# Fitting a nanobody to a molybdopterin synthase sulfur carrier subunit

How does a binder grip a surface made largely of small hydrophobic side chains and exposed backbone? The first call for close packing, the second for well-placed hydrogen bonds. This is the problem posed by a site on the molybdopterin synthase sulfur carrier subunit from Planctomycetota.

Target sequence: MKVRVLFFASVADAAGTRSLDAELGNRATVADLRRKLEKDRPRLAGRLGKCAAAVNTVVVSPARALADGDEVAFLPPVSGGAE

Starting nanobody: DVQLVESGGGLVQPGGSLRLSCAASGRTSSIAATGWFRQAPGKEREFVVAILSGGPGKDAVSLEGRFTISRDNAKNTVYLQINSLRPEDTAVYYCASTPRLDPEEVFTPSGWDYWGQGTLVTVSS

Residues are numbered sequentially along each chain, without an antibody numbering scheme. Each step mutates the parent, the best design so far, and is compared with it. Every structure, gain, loss and tie described here is a computational estimate rather than a measurement.

## Ala32Tyr

What happens when the binder's Ala32, in CDR1 and without a steady target contact, becomes tyrosine? Predicted binding is sharply reduced, and the parent stays. The model finds no reliable pose, so contacts cannot explain the loss.

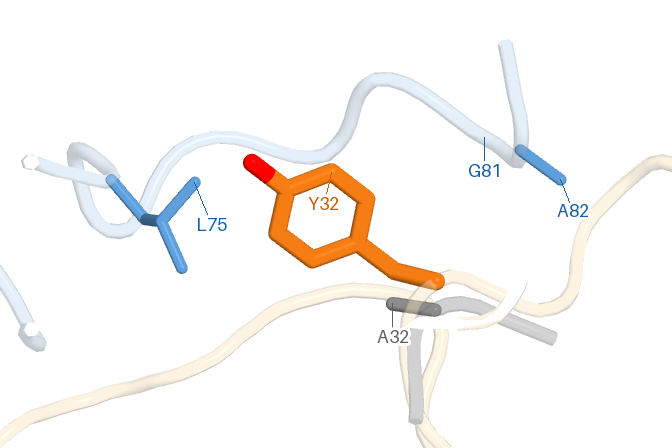
Ala32Tyr with target Leu75, Gly81 and Ala82, showing the old side chain in gray, the new in orange and the target's residues in blue. Here and below, any dashes link polar atoms that lie close in one sampled model; the discussion ignores those that don't recur across predictions.

## Leu52Tyr, Gly55Val, Lys58Arg and Pro99Thr

How do three CDR2 mutations fare alongside one in CDR3? Leu52 packs against target Ala54, Thr57 and Leu75 and pairs its backbone with Thr57, while Lys58 contacts target Asn56 and Thr57. Gly55 has no steady partner, and Pro99 grazes target Val78.

The variant outperforms in silico and becomes the parent. In a shifted pose, Tyr52 keeps leucine's contacts and adds target Phe8 and Ala73, and Arg58 forms a salt bridge with target Glu71. Val55 and Thr99 touch only lightly. Framework Ser62 gains hydrogen bonds to target Asn56 and Thr57, as binder Val61 and Leu63 lose their packing. Broader hydrophobic coverage may help, but the credit belongs to the set.

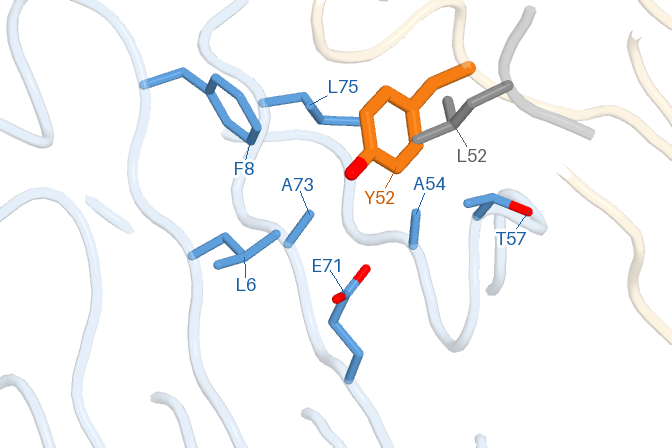
Leu52Tyr with target Phe8, Ala54, Thr57, Ala73 and Leu75.

## Tyr52Asn

What if asparagine replaces Tyr52, which covers target Phe8, Ala54, Thr57, Ala73 and Leu75? The mutation is predicted to weaken binding and is dropped. Asn52 retains the backbone bond to Thr57 but packs only against Leu75, and binder Ser62 loses its hydrogen bonds. A short amide probably covers this hydrophobic patch poorly.

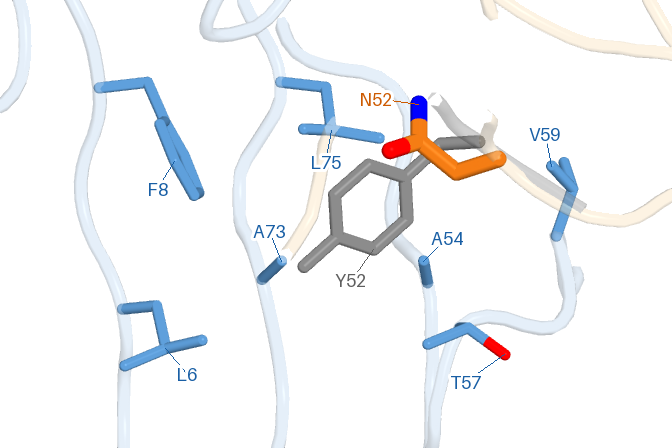
Tyr52Asn with target Phe8, Ala54, Thr57, Ala73 and Leu75.

## Phe107Glu

Phe107, in CDR3, rests on target Val59, Val60 and Ser61, so what does glutamate do there? It gives a far poorer predicted binder, which is set aside. No dependable pose emerges. Trading a ring for a charge beside two valines plausibly sacrifices packing and makes the side chain costly to bury.

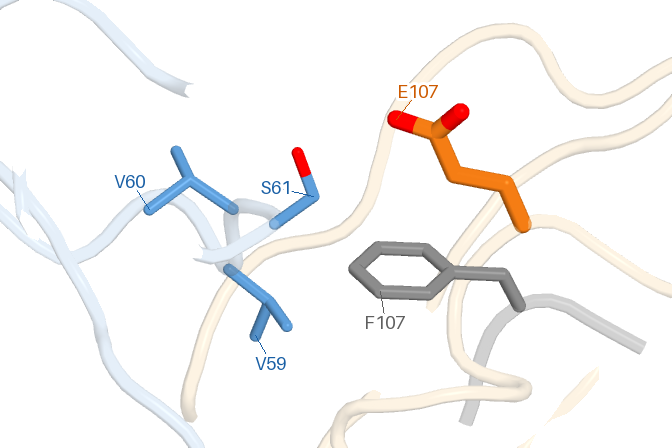
Phe107Glu with target Val59, Val60 and Ser61.

## Ala32Tyr on the current parent

Ala32 still lacks a steady contact, so how does tyrosine fare here now? Predicted binding is improved, and Tyr32 is carried forward. It hydrogen-bonds to the backbone of target Pro76 and packs against Val78 and Ser79, while binder Leu101 gains a backbone bond to target Pro77. The earlier four mutations and their shifted pose may have brought this target loop within suitable reach.

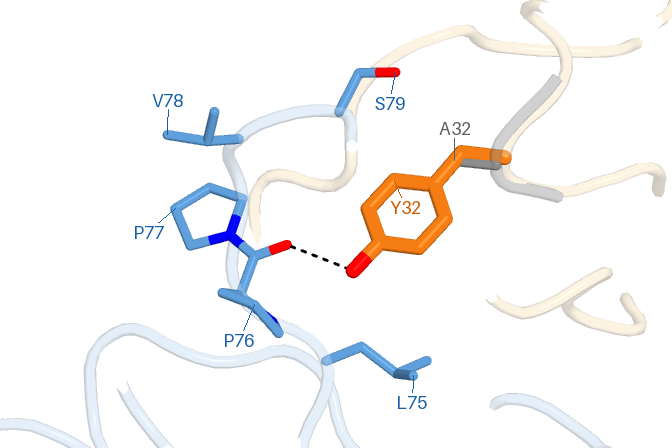
Ala32Tyr with target Pro76, Pro77, Val78 and Ser79.

## Tyr32Val

What follows when valine replaces Tyr32 against target Pro76, Val78 and Ser79? The variant scores far below the parent, which is retained. Val32 makes no lasting contact, and binder Leu101 loses its bond to target Pro77. Valine seems too short to reach the loop, and it has no hydroxyl to offer.

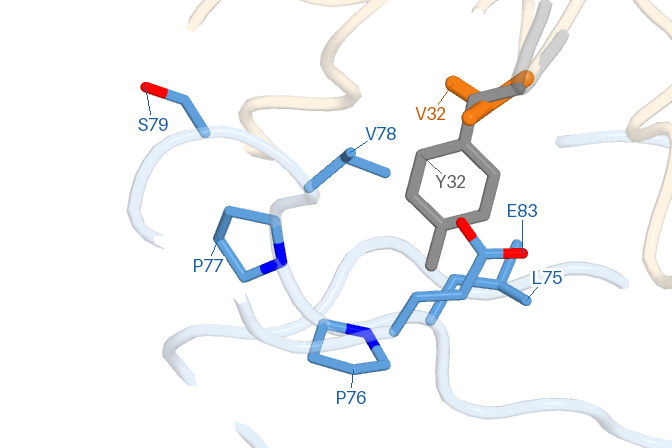
Tyr32Val with target Pro76, Pro77, Val78 and Ser79.

## Leu101Ile

Does branching matter at CDR3's Leu101, which packs against target Ala52 and Leu75 and bonds to the Pro77 backbone? With isoleucine, predicted binding is essentially unchanged, so the parent stays. Ile101 keeps only Leu75, but binder Pro103 picks up target Ala52 and binder Ile51 picks up target Val58. These changes may roughly cancel.

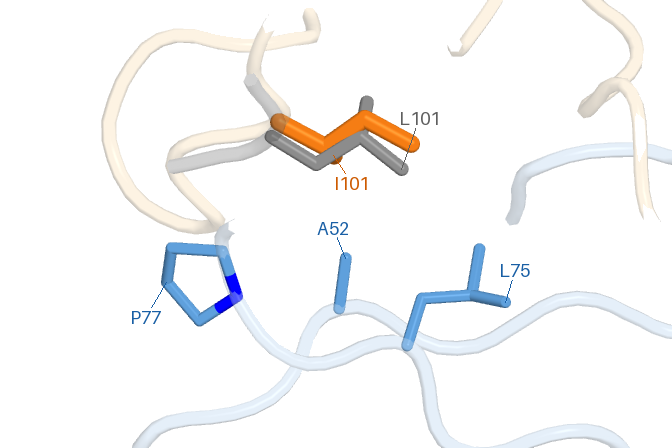
Leu101Ile with target Ala52, Leu75 and Pro77.

## Tyr32Arg, Arg100Met, Pro103Thr and Phe107Thr

What comes of changing Tyr32 together with three CDR3 residues? Tyr32 holds the target's Pro76 loop, Arg100 brushes target Pro77, Pro103 meets target Lys50 and Cys51, and Phe107 covers target Val59 to Ser61.

The combination underperforms heavily in silico and is discarded. No pose is trustworthy. Losing two aromatic contacts is a likely cause, though the four effects cannot be separated.

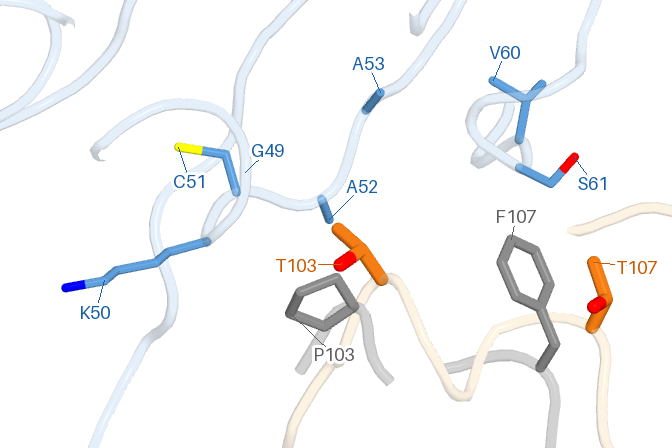
Pro103Thr and Phe107Thr with target Lys50, Cys51, Val60 and Ser61.

## Gly54Ser and Leu101Ile

What if CDR2's Gly54, with no steady contact, becomes serine while isoleucine replaces Leu101 against target Ala52, Leu75 and Pro77? The pair is predicted to strengthen binding and forms the new parent.

Ser54 just grazes target Ala82. Ile101 packs against Leu75 and this time keeps the Pro77 backbone bond, while binder Tyr32 adds target Pro77 and binder Pro103 adds target Ala52. Since Ile101 alone makes no difference, the gain points to Ser54 or the pairing. Serine might steady CDR2 by being less flexible than glycine.

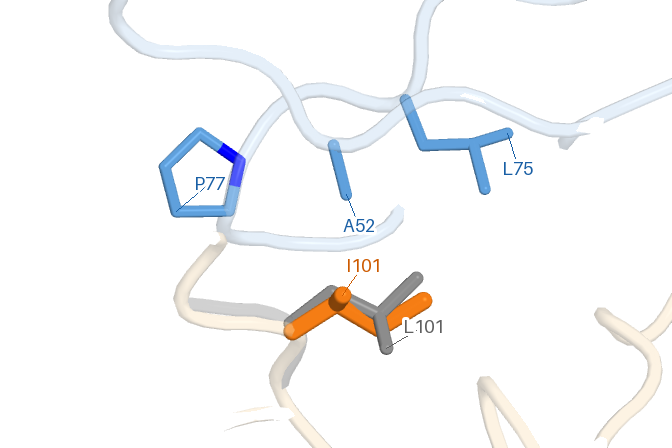
Leu101Ile with target Ala52, Leu75 and Pro77.

## Tyr32His

Tyr32 now packs along target Pro76 to Ser79, so how does histidine compare? It scores below the parent and is not kept. His32 preserves the Pro76 hydrogen bond and the Val78 and Ser79 contacts, but loses packing against both prolines. The hydrogen bond alone apparently cannot match what the larger ring provides.

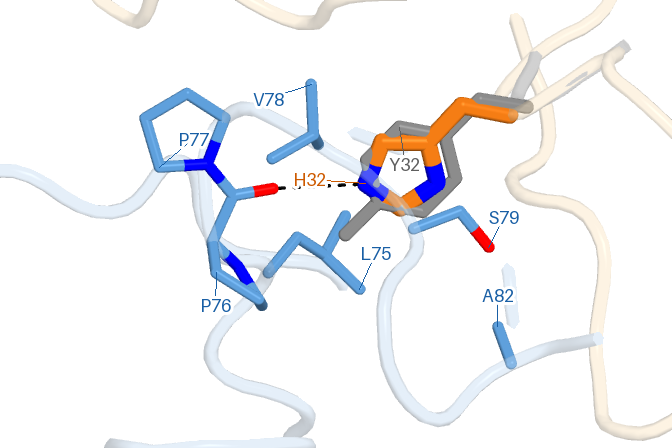
Tyr32His with target Pro76, Pro77, Val78 and Ser79.

## Tyr32Met, Tyr52Phe, Arg58Tyr and Pro103Thr

How does the design respond to mutations in all three CDRs? Tyr32 lies along the target's proline loop, Tyr52 covers the patch around target Phe8, and Pro103 meets target Lys50 to Ala52. Arg58 no longer has a steady partner.

Predicted binding is greatly reduced, and the parent stands. Without a credible pose, no single mutation can be blamed, including the removal of Tyr52's hydroxyl.

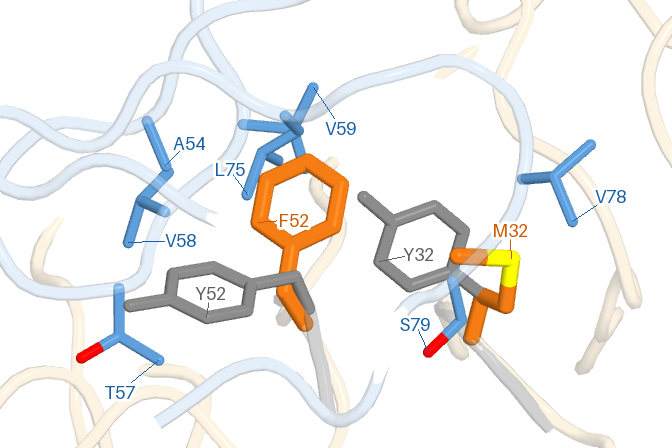
Tyr52Phe and Tyr32Met, laid onto the parent's pose, with target Ala54, Thr57, Leu75, Val78 and Ser79.

## Tyr32Met, Tyr52Asn, Ser53Phe and Ser54Trp

What if the aromatic rings move to other positions? Tyr32 and Tyr52 contact the target's proline loop and Phe8 patch, Ser53 has no steady contact, and Ser54 skims target Ala82.

This is a much poorer predicted binder and goes no further. In a shifted pose, Trp54 reaches target Phe8, Leu75 and Pro76, but Phe53 finds no partner. Met32 touches only target Gly80, Asn52 keeps just Thr57 and Leu75, and binder Ile101 loses its Pro77 bond. The new packing seemingly cannot replace the old.

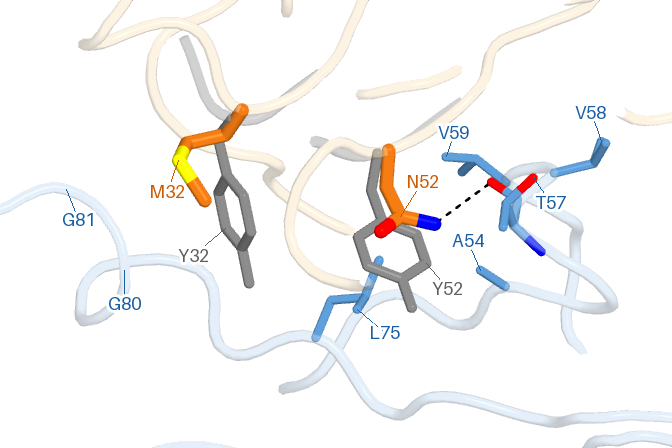
Tyr52Asn and Tyr32Met with target Thr57, Leu75 and Gly80.

## Tyr32Val, Tyr52Leu, Val55Pro and Ile101Leu

How does an aliphatic set compare? The two tyrosines cover the target's proline loop and Phe8 patch, Val55 touches target Glu83, and Ile101 contacts target Leu75 and Pro77.

The variant scores far below the parent and is dropped. Val32 and Pro55 have no steady contacts, Leu52 misses target Phe8 and Ala73, and Leu101 meets only target Ala52. The thinner interface probably explains the loss.

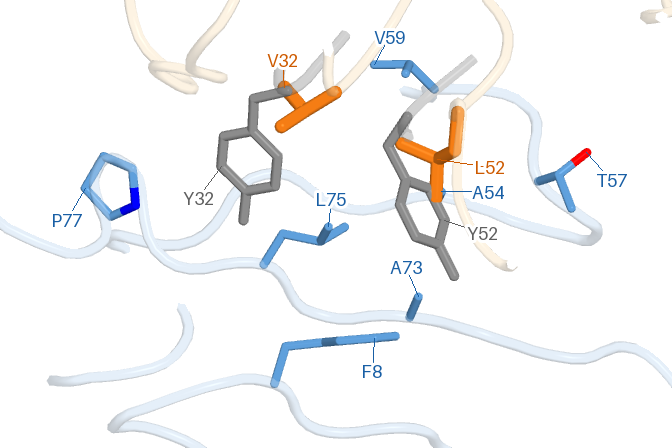
Tyr52Leu and Tyr32Val with target Phe8, Ala73, Leu75 and Pro77.

## Tyr32Phe, Tyr52Trp, Ser54Ile and Pro103Arg

What do different aromatics do, together with two other mutations? Tyr32 bonds to target Pro76, Tyr52 spans the Phe8 patch, Ser54 grazes target Ala82, and Pro103 packs against target Lys50 to Ala52.

The set is predicted to weaken binding severely, so the parent remains. Trp52 keeps most of the patch, Ile54 meets target Thr57, and Arg103 adds a hydrogen bond to the target's Gly49 backbone. However, Phe32 touches only Ala82, and binder Ile101 loses its Pro77 bond. Tyr32's hydroxyl may position its ring, though this step does not isolate that effect.

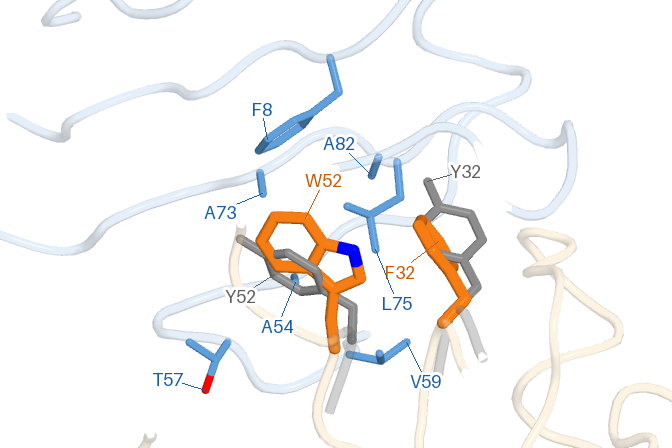
Tyr52Trp and Tyr32Phe with target Phe8, Ala73, Leu75 and Ala82.

## Tyr52Leu

What does restoring leucine alone do where Tyr52 spans target Phe8, Ala54, Thr57, Ala73 and Leu75? It underperforms in silico, and tyrosine stays. Leu52 loses Phe8 and Ala73, and the pose shifts. Binder Val55 and Arg58 gain contacts, but framework Glu64 loses its salt bridge to target Arg64. Hydrophobicity alone seems insufficient without the ring's reach.

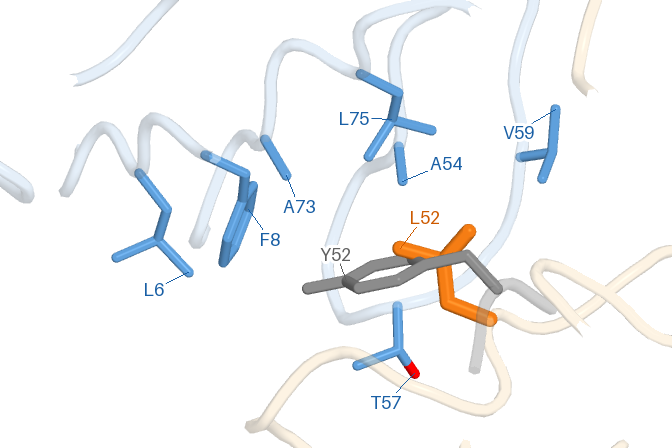
Tyr52Leu with target Phe8, Ala54, Thr57, Ala73 and Leu75.

## Tyr32Val, Tyr52Ile, Pro103Ile and Phe107Glu

What happens when four ring-shaped side chains are replaced together? Tyr32 and Tyr52 contact the target's proline loop and Phe8 patch, Pro103 meets target Lys50 to Ala52, and Phe107 covers target Val59 to Ser61.

Predicted binding is drastically reduced, and the parent is kept. The pose shifts, Val32 and Glu107 lack steady contacts, and Ile103 touches only lightly. Ile52 reaches target Val59 but misses Phe8, Ala73 and Leu75. The loss probably reflects weaker packing at several sites.

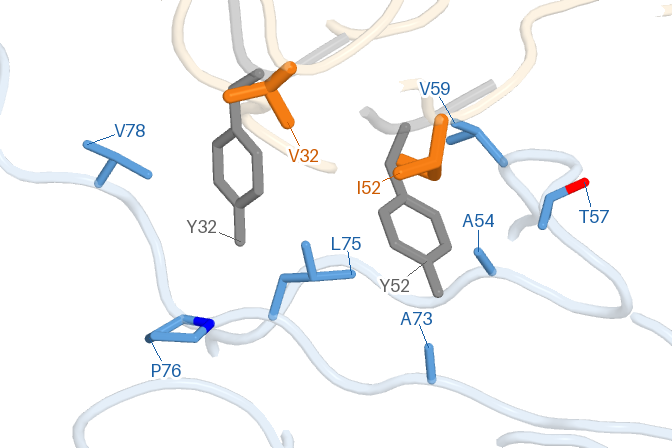
Tyr52Ile and Tyr32Val with target Ala54, Thr57, Val59, Pro76 and Val78.

## What this target wants from a binder

The best design carries Ala32Tyr, Leu52Tyr, Gly54Ser, Gly55Val, Lys58Arg, Pro99Thr and Leu101Ile. It is a far better predicted binder than the start, with a confidently modelled interface.

Final nanobody: DVQLVESGGGLVQPGGSLRLSCAASGRTSSIYATGWFRQAPGKEREFVVAIYSSVPGRDAVSLEGRFTISRDNAKNTVYLQINSLRPEDTAVYYCASTTRIDPEEVFTPSGWDYWGQGTLVTVSS

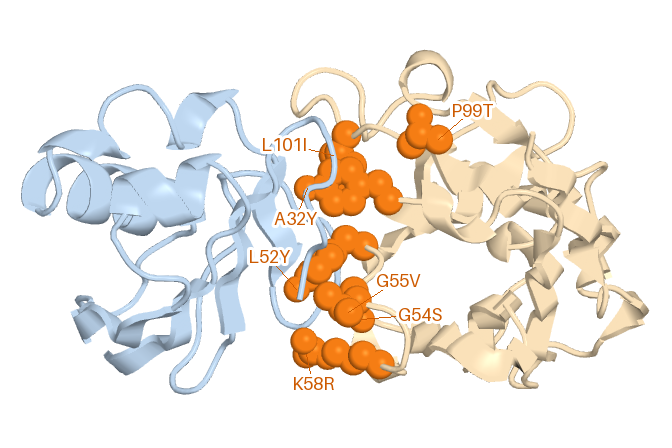
The final complex, with the target in pale blue, the binder in pale orange and side chains that differ from the start as orange spheres.

The predictions favor three aromatic anchors on the binder. Tyr52 spans the hydrophobic patch from target Phe8 to Leu75, and Phe107 covers target Val59 to Ser61. Tyr32 combines packing with a hydrogen bond at the target's proline loop, though it helps only after the mutations that shift the pose.

Around these, the models retain backbone bonds from binder Ala50, Tyr52 and Ile101 to target Val59, Thr57 and Pro77. Position 101 accepts leucine or isoleucine, Pro103 and Val106 add packing, and framework Ser62 and Glu64 supply polar contacts.

The predictions disfavor smaller side chains at binder positions 32 and 52, a negative charge at 107, and replacing several anchors at once, even when new contacts appear elsewhere.